The target is a TNase-like domain-containing protein from Rhodobacterales. The site of interest spans one face of a helix and the neighbouring strands and loops.

Target sequence: MRRKVDEPRGSDPARTILQTSGKTTTPERTYDAPSTFDAQTAESLNEPRVLTGAAYITDGDTITIQKTQIRLFGIDAPELNHPYGSKAKWALHKLCKGQTVRAVVIDEDDHGRTVAHCYLPDGRDLSAEMVRQGLAIDWPKFSGGKYRQMETPDARKKLFLADARQKGRMHVWEKFEARQRER

Starting design, a 69-residue minibinder: QRRLTEADAERMLEMHERGATAEQIADAFRDRIQTPEQLELLRDAFSGDFTRETREAMLGDAIRELPDQ

In silico complex, binder last:
């Protein structure tokens, strides 16, 4: 049985990206070093990984391109075994069907998962498209609120387990998963 | 009226390891493919540069026939 807890979404703080500062490093323990961001300079010092190819859809916010599993930036979609989970997976599949997806890697989380901005060939952001369809919600801790205004009015009611996870209400999650095991 | 099984998935992976193309694999199991979505998943599993584990997951999706929206 695949557990939801092996995806520690709430433990992936934006501070894990601080290595993009571009300055000479001393052993830095816990903070983002101040840096002057320059798109050209940053690319020279920390060339971003870009992955392109067909995408396999694991669930509504997780894809695989080539041999790399990628978490879609800044959103939270229902787990496959949660309400709307299959709908979210299938919607992302329909978006990516026949398309070459371009993933611009932002970071790797503590469990080695790659986080990326993922785009269709026409420039559409996959995270935005999932939120606009009401099959994902914004995760402000990671996105800075980028997708919040794109949410459908009922998204958090429909995707209540994802919403509960963002709010730290893990008892809601745990009750739901316990009920599923009782069968 | 036949449908894909876990044993079929193992055979597909074995064929791919021996160099079969995605089309050769799809043709060998054509009589067990019931939907265009299954065929698409099968072709994708063996056309893309995926790990064996990912291909197994994709074949599992084809066996279960992904639900609609």
């Amino acid at each position: 049985m695949r557990r939801k807890v092996d995806e520690p979404r709430g433990s992936d703080p934006a501070r894990t990206i601080l290595q993009t500062s571009g300055k000479t490093t001393t052993p830095e323990r816990t903070y983002d070093a101040p840096s002057t961001f320059d798109a050209q300079t940053a690319e020279s010092l920390n060339e971003p990984r870009v992955l392109t190819g067909a995408a396999y859809i694991t669930d509504g916010d997780t894809i695989t391109i080539q041999k790399t599993q990628i978490r879609l930036f800044g959103i939270d979609a229902p787990e496959l075994n949660h309400p709307y989970g299959s709908k979210a997976k299938w919607a992302l599949h329909k978006l990516c069907k026949g398309q070459t997806v371009r993933a611009v890697v932002i970071d790797e989380d503590d469990h080695g998962r790659t986080v990326a901005h993922c785009y269709l060939p026409d420039g559409r952001d996959l995270s935005a498209e999932m939120v606009r369809q009401g099959l994902a919600i914004d995760w402000p801790k990671f996105s800075g609120g980028k997708y919040r205004q794109m949410e459908t009015p009922d998204a958090r009611k429909k995707l209540f387990l994802a919403d509960a996870r963002q709010k730290g209400r893990m008892h809601v999650w745990e009750k739901f998963e316990a009920r599923q095991r009782e069968r | 009226q036949r449908r894909l099984t876990e044993a079929d998935a193992e055979r597909m992976l074995e064929m791919h390891e021996r160099g079969a193309t995605a089309e050769q694999i799809a043709d060998a199991f054509r009589d067990r493919i019931q939907t265009p979505e299954q065929l698409e998943l099968l072709r994708d599993a063996f056309s893309g540069d995926f790990t064996r584990e990912t291909r197994e997951a994709m074949l599992g999706d084809a066996i279960r026939e992904l639900p609609d929206q």

All structures and binding outcomes here come from computation, not measurement. Each variant is built on the best design so far, the incumbent, and compared with it. Replacements always refer to the binder.

## Variant 1: Leu66Phe

Problem: Leu66 lies in a loop near the binder's C-terminus. Its contacts are unknown, because the starting design cannot be placed reliably on the target. What does Leu66Phe do?

Solution: The modelled interaction gets stronger, and this variant becomes the incumbent. Phe66 rests against target Trp90, suggesting that aromatic packing gives the binder a foothold.

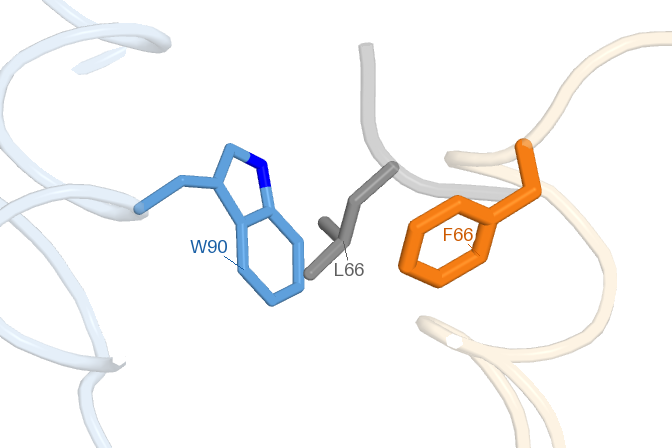
Leu66Phe beside target Trp90, with the old side chain gray, the new one orange and target residues blue. Only one of the repeated predictions is pictured each time, with dashes for its possible hydrogen bonds; the description keeps to bonds found in a majority of the models.

## Variant 2: Thr54Asn

Problem: Thr54, in the binder's fourth helix, touches target Tyr56. How does Thr54Asn compare?

Solution: It is expected to be a much stronger binder and is carried forward. Asn54 still touches Tyr56 and adds a hydrogen bond to the backbone of target Gln66. The binder shifts: its Thr51 moves from target Lys67 to Gln66, its Glu65 forms a salt bridge with target Lys89, and its Phe50 leaves Tyr56. The amide probably reaches a backbone partner that threonine cannot.

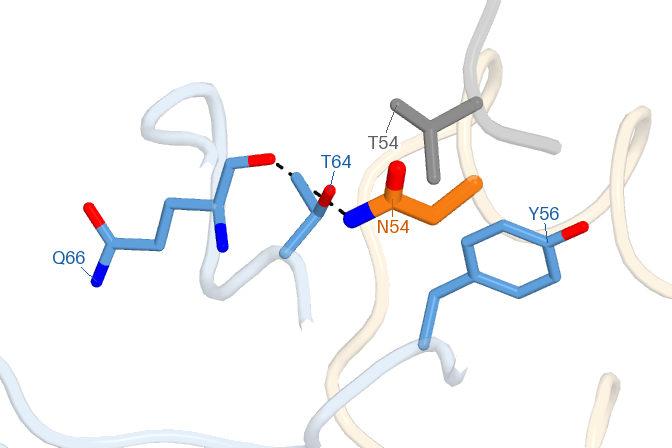
Thr54Asn with target Tyr56, Thr64 and Gln66.

## Variant 3: Asn54Glu

Problem: Binder Asn54 now contacts both Tyr56 and the Gln66 backbone on the target. What follows from Asn54Glu?

Solution: The modelled interaction gets much weaker, so Asn54 stays. No reliable binding arrangement emerges. Glutamate is longer, charged and unable to donate a side-chain hydrogen bond, any of which could spoil the fit.

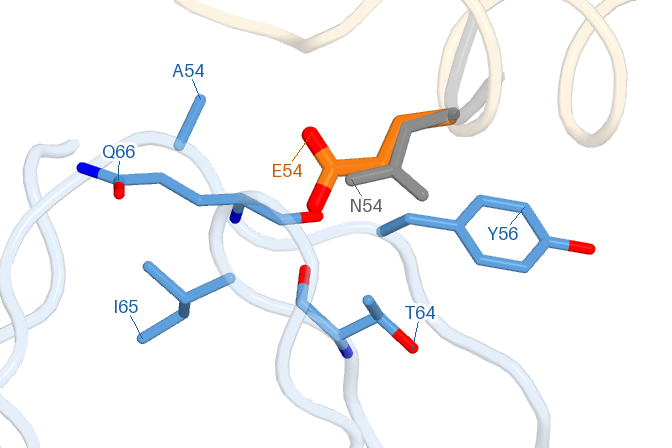
Asn54Glu with target residues including Tyr56, Thr64 and Gln66.

## Variant 4: Glu37Trp + Asp61Tyr + Glu65Trp

Problem: Glu37, in the binder's third helix, has no steady partner. Asp61, in the fourth, touches and hydrogen-bonds to target Tyr56. Both Asp61 and the binder's loop residue Glu65 form salt bridges with target Lys89. What if all three become aromatic?

Solution: A far weaker binder is expected, and the incumbent stands. The variant has no dependable placement. Losing both partners of Lys89 while adding bulk is a plausible cause, but no single replacement can be blamed.

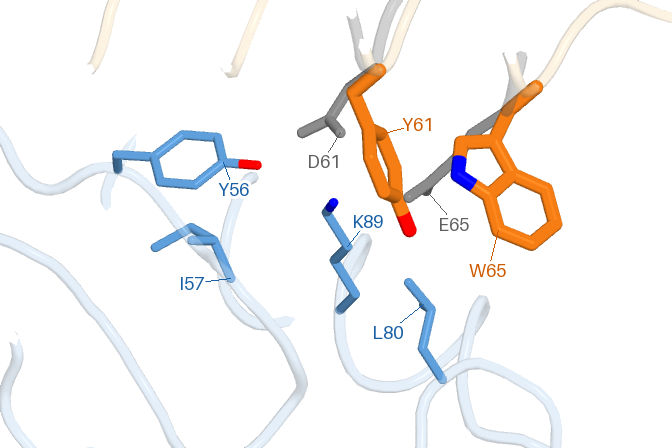
Asp61Tyr + Glu65Trp with target Tyr56, Ile57, Leu80 and Lys89.

## Variant 5: Met58Val

Problem: Met58, in the binder's fourth helix, lies against target Tyr56. What is the effect of the shorter, branched valine?

Solution: Predicted binding is essentially unchanged, and the incumbent keeps Met58. Val58 also touches Tyr56, so either hydrophobic side chain seems adequate. Binder Leu41 gains contact with target His93, and binder Asp44 with target Lys97 and Gly98, without evident benefit.

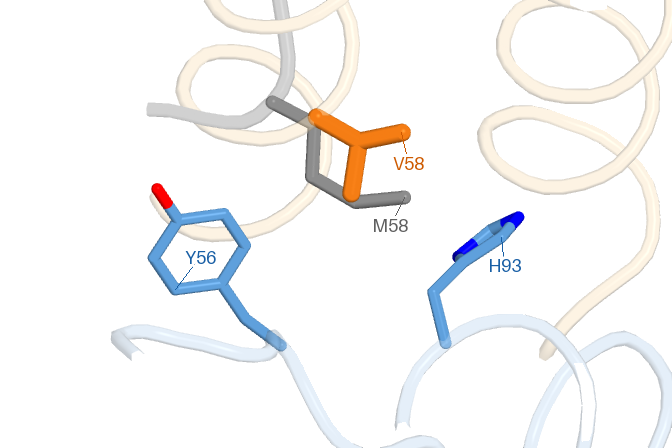
Met58Val with target Tyr56 and His93.

## Variant 6: Ala57Ile

Problem: Binder Ala57, on the same helix, also touches target Tyr56. How does the larger isoleucine fare?

Solution: The modelled interaction weakens sharply, and Ala57 is retained. The binder no longer settles convincingly on the target, perhaps because isoleucine crowds a spot where the helix must approach closely.

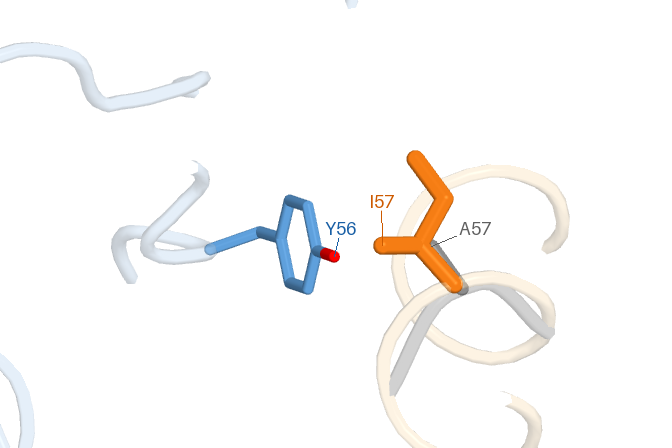
Ala57Ile with target Tyr56.

## Variant 7: Glu37Pro

Problem: Glu37 makes no consistent target contact from the binder's third helix. What happens with Glu37Pro?

Solution: This variant is expected to be a much weaker binder and is dropped. Its position on the target becomes uncertain. Direct contacts do not explain this; proline, which restricts the backbone, may disturb the helix.

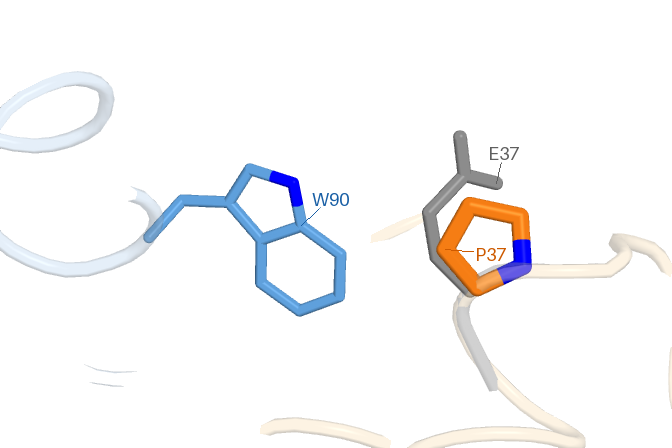
Glu37Pro with target Trp90.

## Variant 8: Pro67Tyr

Problem: Pro67, in the binder's C-terminal loop, also lacks a steady partner. What does Pro67Tyr change?

Solution: A stronger binder is expected, giving a new incumbent. Tyr67 and binder Glu40 now touch target Trp90, while binder Asp44 hydrogen-bonds to target His93 and touches target Lys97. Binder Glu65 loses its salt bridge to target Lys89. Fuller coverage of the target helix probably outweighs that loss.

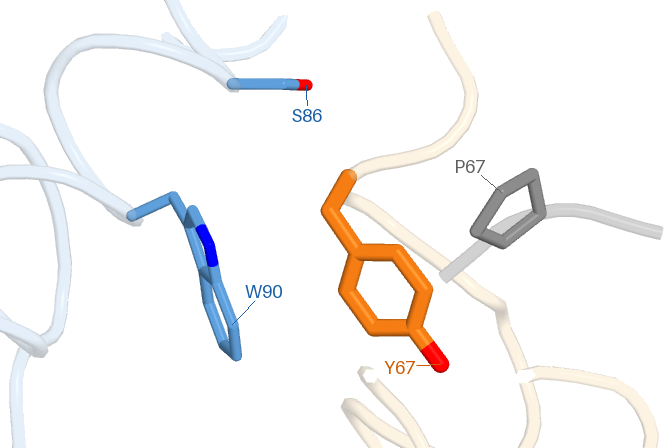
Pro67Tyr with target Ser86 and Trp90.

## Variant 9: Thr51Gly

Problem: Thr51, in a binder loop, rests against target Gln66. What comes of removing its side chain?

Solution: The modelled interaction gets far weaker, so Thr51 remains. Gly51 makes no lasting contact, and binder Phe66 loses a backbone hydrogen bond to target Ser86, although binder Asp44 gains a salt bridge with target Lys97. Lost packing and a looser loop may both contribute.

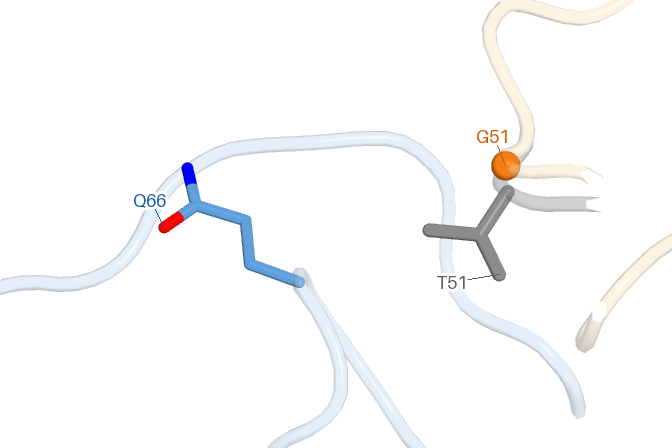
Thr51Gly with target Gln66.

## Variant 10: His16Tyr + Phe50Tyr + Glu65Gln

Problem: The binder's His16, in the first helix, and Glu65, in a loop, have no steady target contacts. Its loop residue Phe50 touches target Ala54 and Ala55. How does the combined replacement perform?

Solution: The modelled interaction strengthens, and all three replacements enter the incumbent. Tyr50 touches the same alanines, while Tyr16 and Gln65 find no regular partners. On the binder's third helix, Glu40 shifts its packing from target Lys97 to Lys94, Leu41 meets target His93, and Asp44 forms a salt bridge with Lys97. These adjustments may explain the gain, but which replacement drives them is unknown.

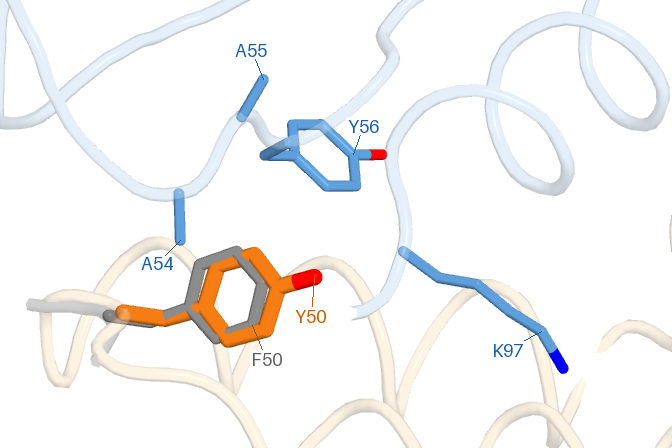
Phe50Tyr with target Ala54, Ala55, Tyr56 and Lys97.

## Variant 11: Asp61Gly

Problem: Binder Asp61 touches and hydrogen-bonds to target Tyr56 and pairs with the charge of target Lys89. What does glycine do in this helical position?

Solution: Predicted binding falls steeply, and Asp61 is kept. No trustworthy complex emerges. Glycine removes the side chain's links to both partners and may also destabilize the helix.

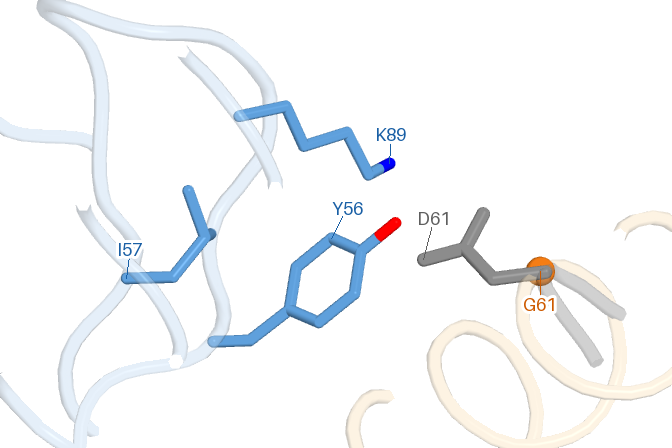
Asp61Gly with target Tyr56, Ile57 and Lys89.

## Variant 12: Glu40Arg

Problem: Glu40, in the binder's third helix, touches target Trp90 and Lys94 and forms salt bridges with target Lys94 and Lys97. What results from reversing its charge?

Solution: The variant is expected to bind much more weakly and is set aside. Arg40 has no steady partner. Binder Glu37 loses a contact it has acquired with Trp90, and binder Phe66 loses its hydrogen bond to target Ser86 and its contact with target Lys89, though binder Asp61 reaches Trp90. Repulsion from the lysines is a likely cause.

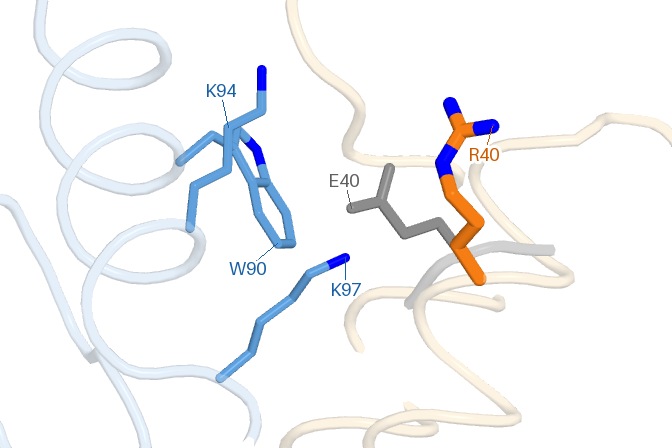
Glu40Arg with target Trp90, Lys94 and Lys97.

## Variant 13: Leu41Ala + Tyr50Glu + Phe66Arg

Problem: Leu41, in the binder's third helix, touches target Trp90 and His93. In the binder's loops, Tyr50 touches target Ala54 and Ala55, and Phe66 sits against target Ser86, Lys89 and Trp90. What happens when all three change?

Solution: The modelled interaction is much weaker, leaving the incumbent in place. The binder docks differently: Ala41 is disengaged, Glu50 bonds with target His93 and Lys97, and Arg66 lies near the similarly charged target Arg183. Losing hydrophobic packing around Trp90 probably matters, though the individual effects cannot be separated.

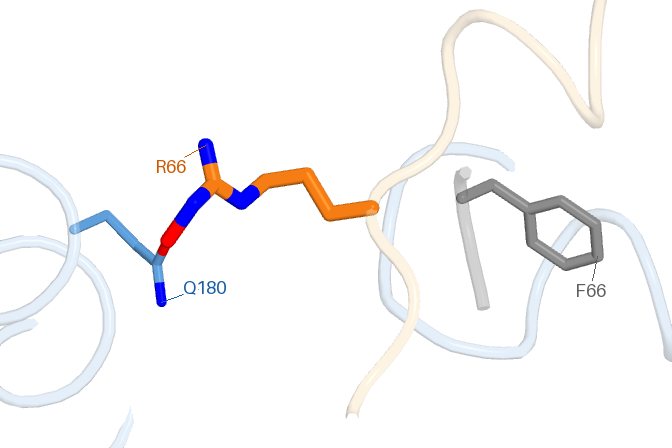
Phe66Arg with target Gln180.

## Variant 14: Phe66Trp

Problem: Binder Phe66 touches target Ser86, Lys89 and Trp90, with a backbone hydrogen bond to Ser86. How does a larger aromatic side chain compare?

Solution: A far weaker binder is predicted, so Phe66 stays. Trp66 holds no steady contact, and binder Glu40 loses target Trp90 and Lys94, although binder Asp61 gains packing against Lys89. The double ring may be too large for the space phenylalanine fills.

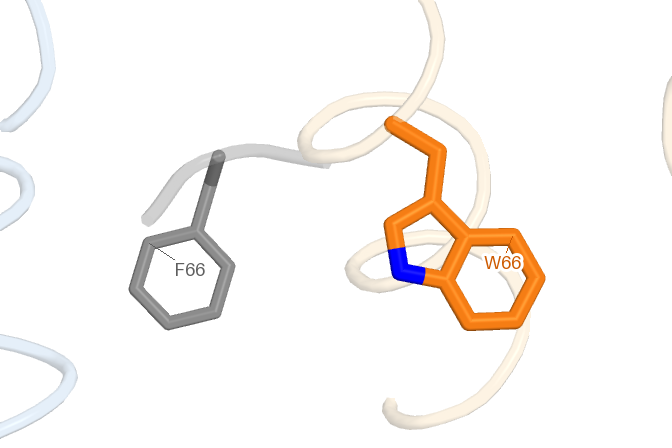
Close-up of Phe66Trp in the binder.

## Variant 15: Glu40Gln

Problem: Binder Glu40 lies against target Trp90 and pairs with target Lys94 and Lys97. What does neutral glutamine, of similar size, do here?

Solution: The modelled interaction gets much weaker, and Glu40 is retained. Gln40 lacks a stable contact, the binder shifts, and its Phe66 leaves target Lys89 and Trp90. Together with Glu40Arg, this suggests that the negative charge itself matters.

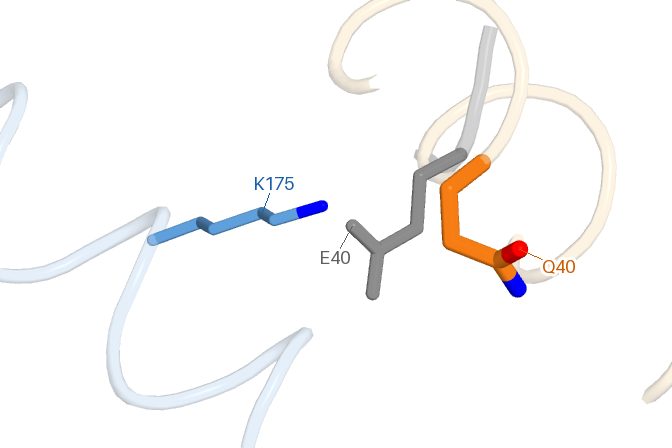
Glu40Gln with target Lys175.

## The overall best design

The best design is variant 10, carrying His16Tyr + Phe50Tyr + Thr54Asn + Glu65Gln + Leu66Phe + Pro67Tyr. It is expected to be a much stronger binder than the starting design, and its interface is modelled with confidence.

Final sequence: QRRLTEADAERMLEMYERGATAEQIADAFRDRIQTPEQLELLRDAFSGDYTRENREAMLGDAIRQFYDQ

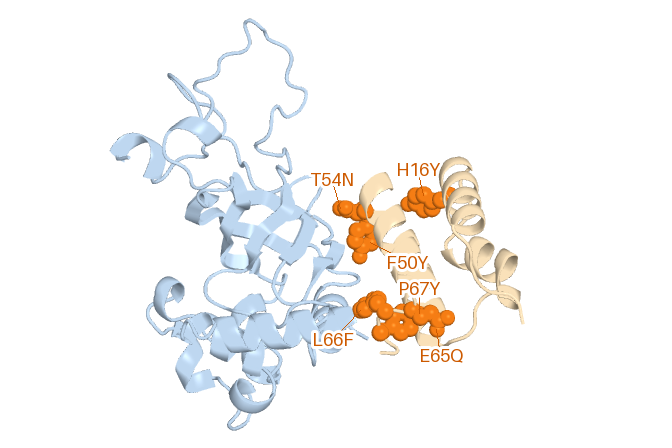
The final complex, with the target pale blue, the binder pale orange and side chains that differ from the start as orange spheres.

## What this target wants

Around target Trp90, the predictions favor hydrophobic packing from binder Phe66, Tyr67 and Leu41. They also favor acids facing the target's lysines: binder Glu40 with Lys94 and Lys97, and binder Asp61 with Lys89. Binder Asp44 pairs with target His93 and Lys97, though no variant tests it.

Around target Tyr56, the favored binder helix offers Asp61 for hydrogen bonding, a small Ala57, methionine or valine at position 58, and Asn54 to reach the backbone of target Gln66. Binder Thr51 and an aromatic residue at position 50 extend this patch.

The predictions argue against neutralizing or reversing the charge at binder position 40, isoleucine at 57, tryptophan at 66, glutamate at 54, glycine at 51 or 61, and proline at 37.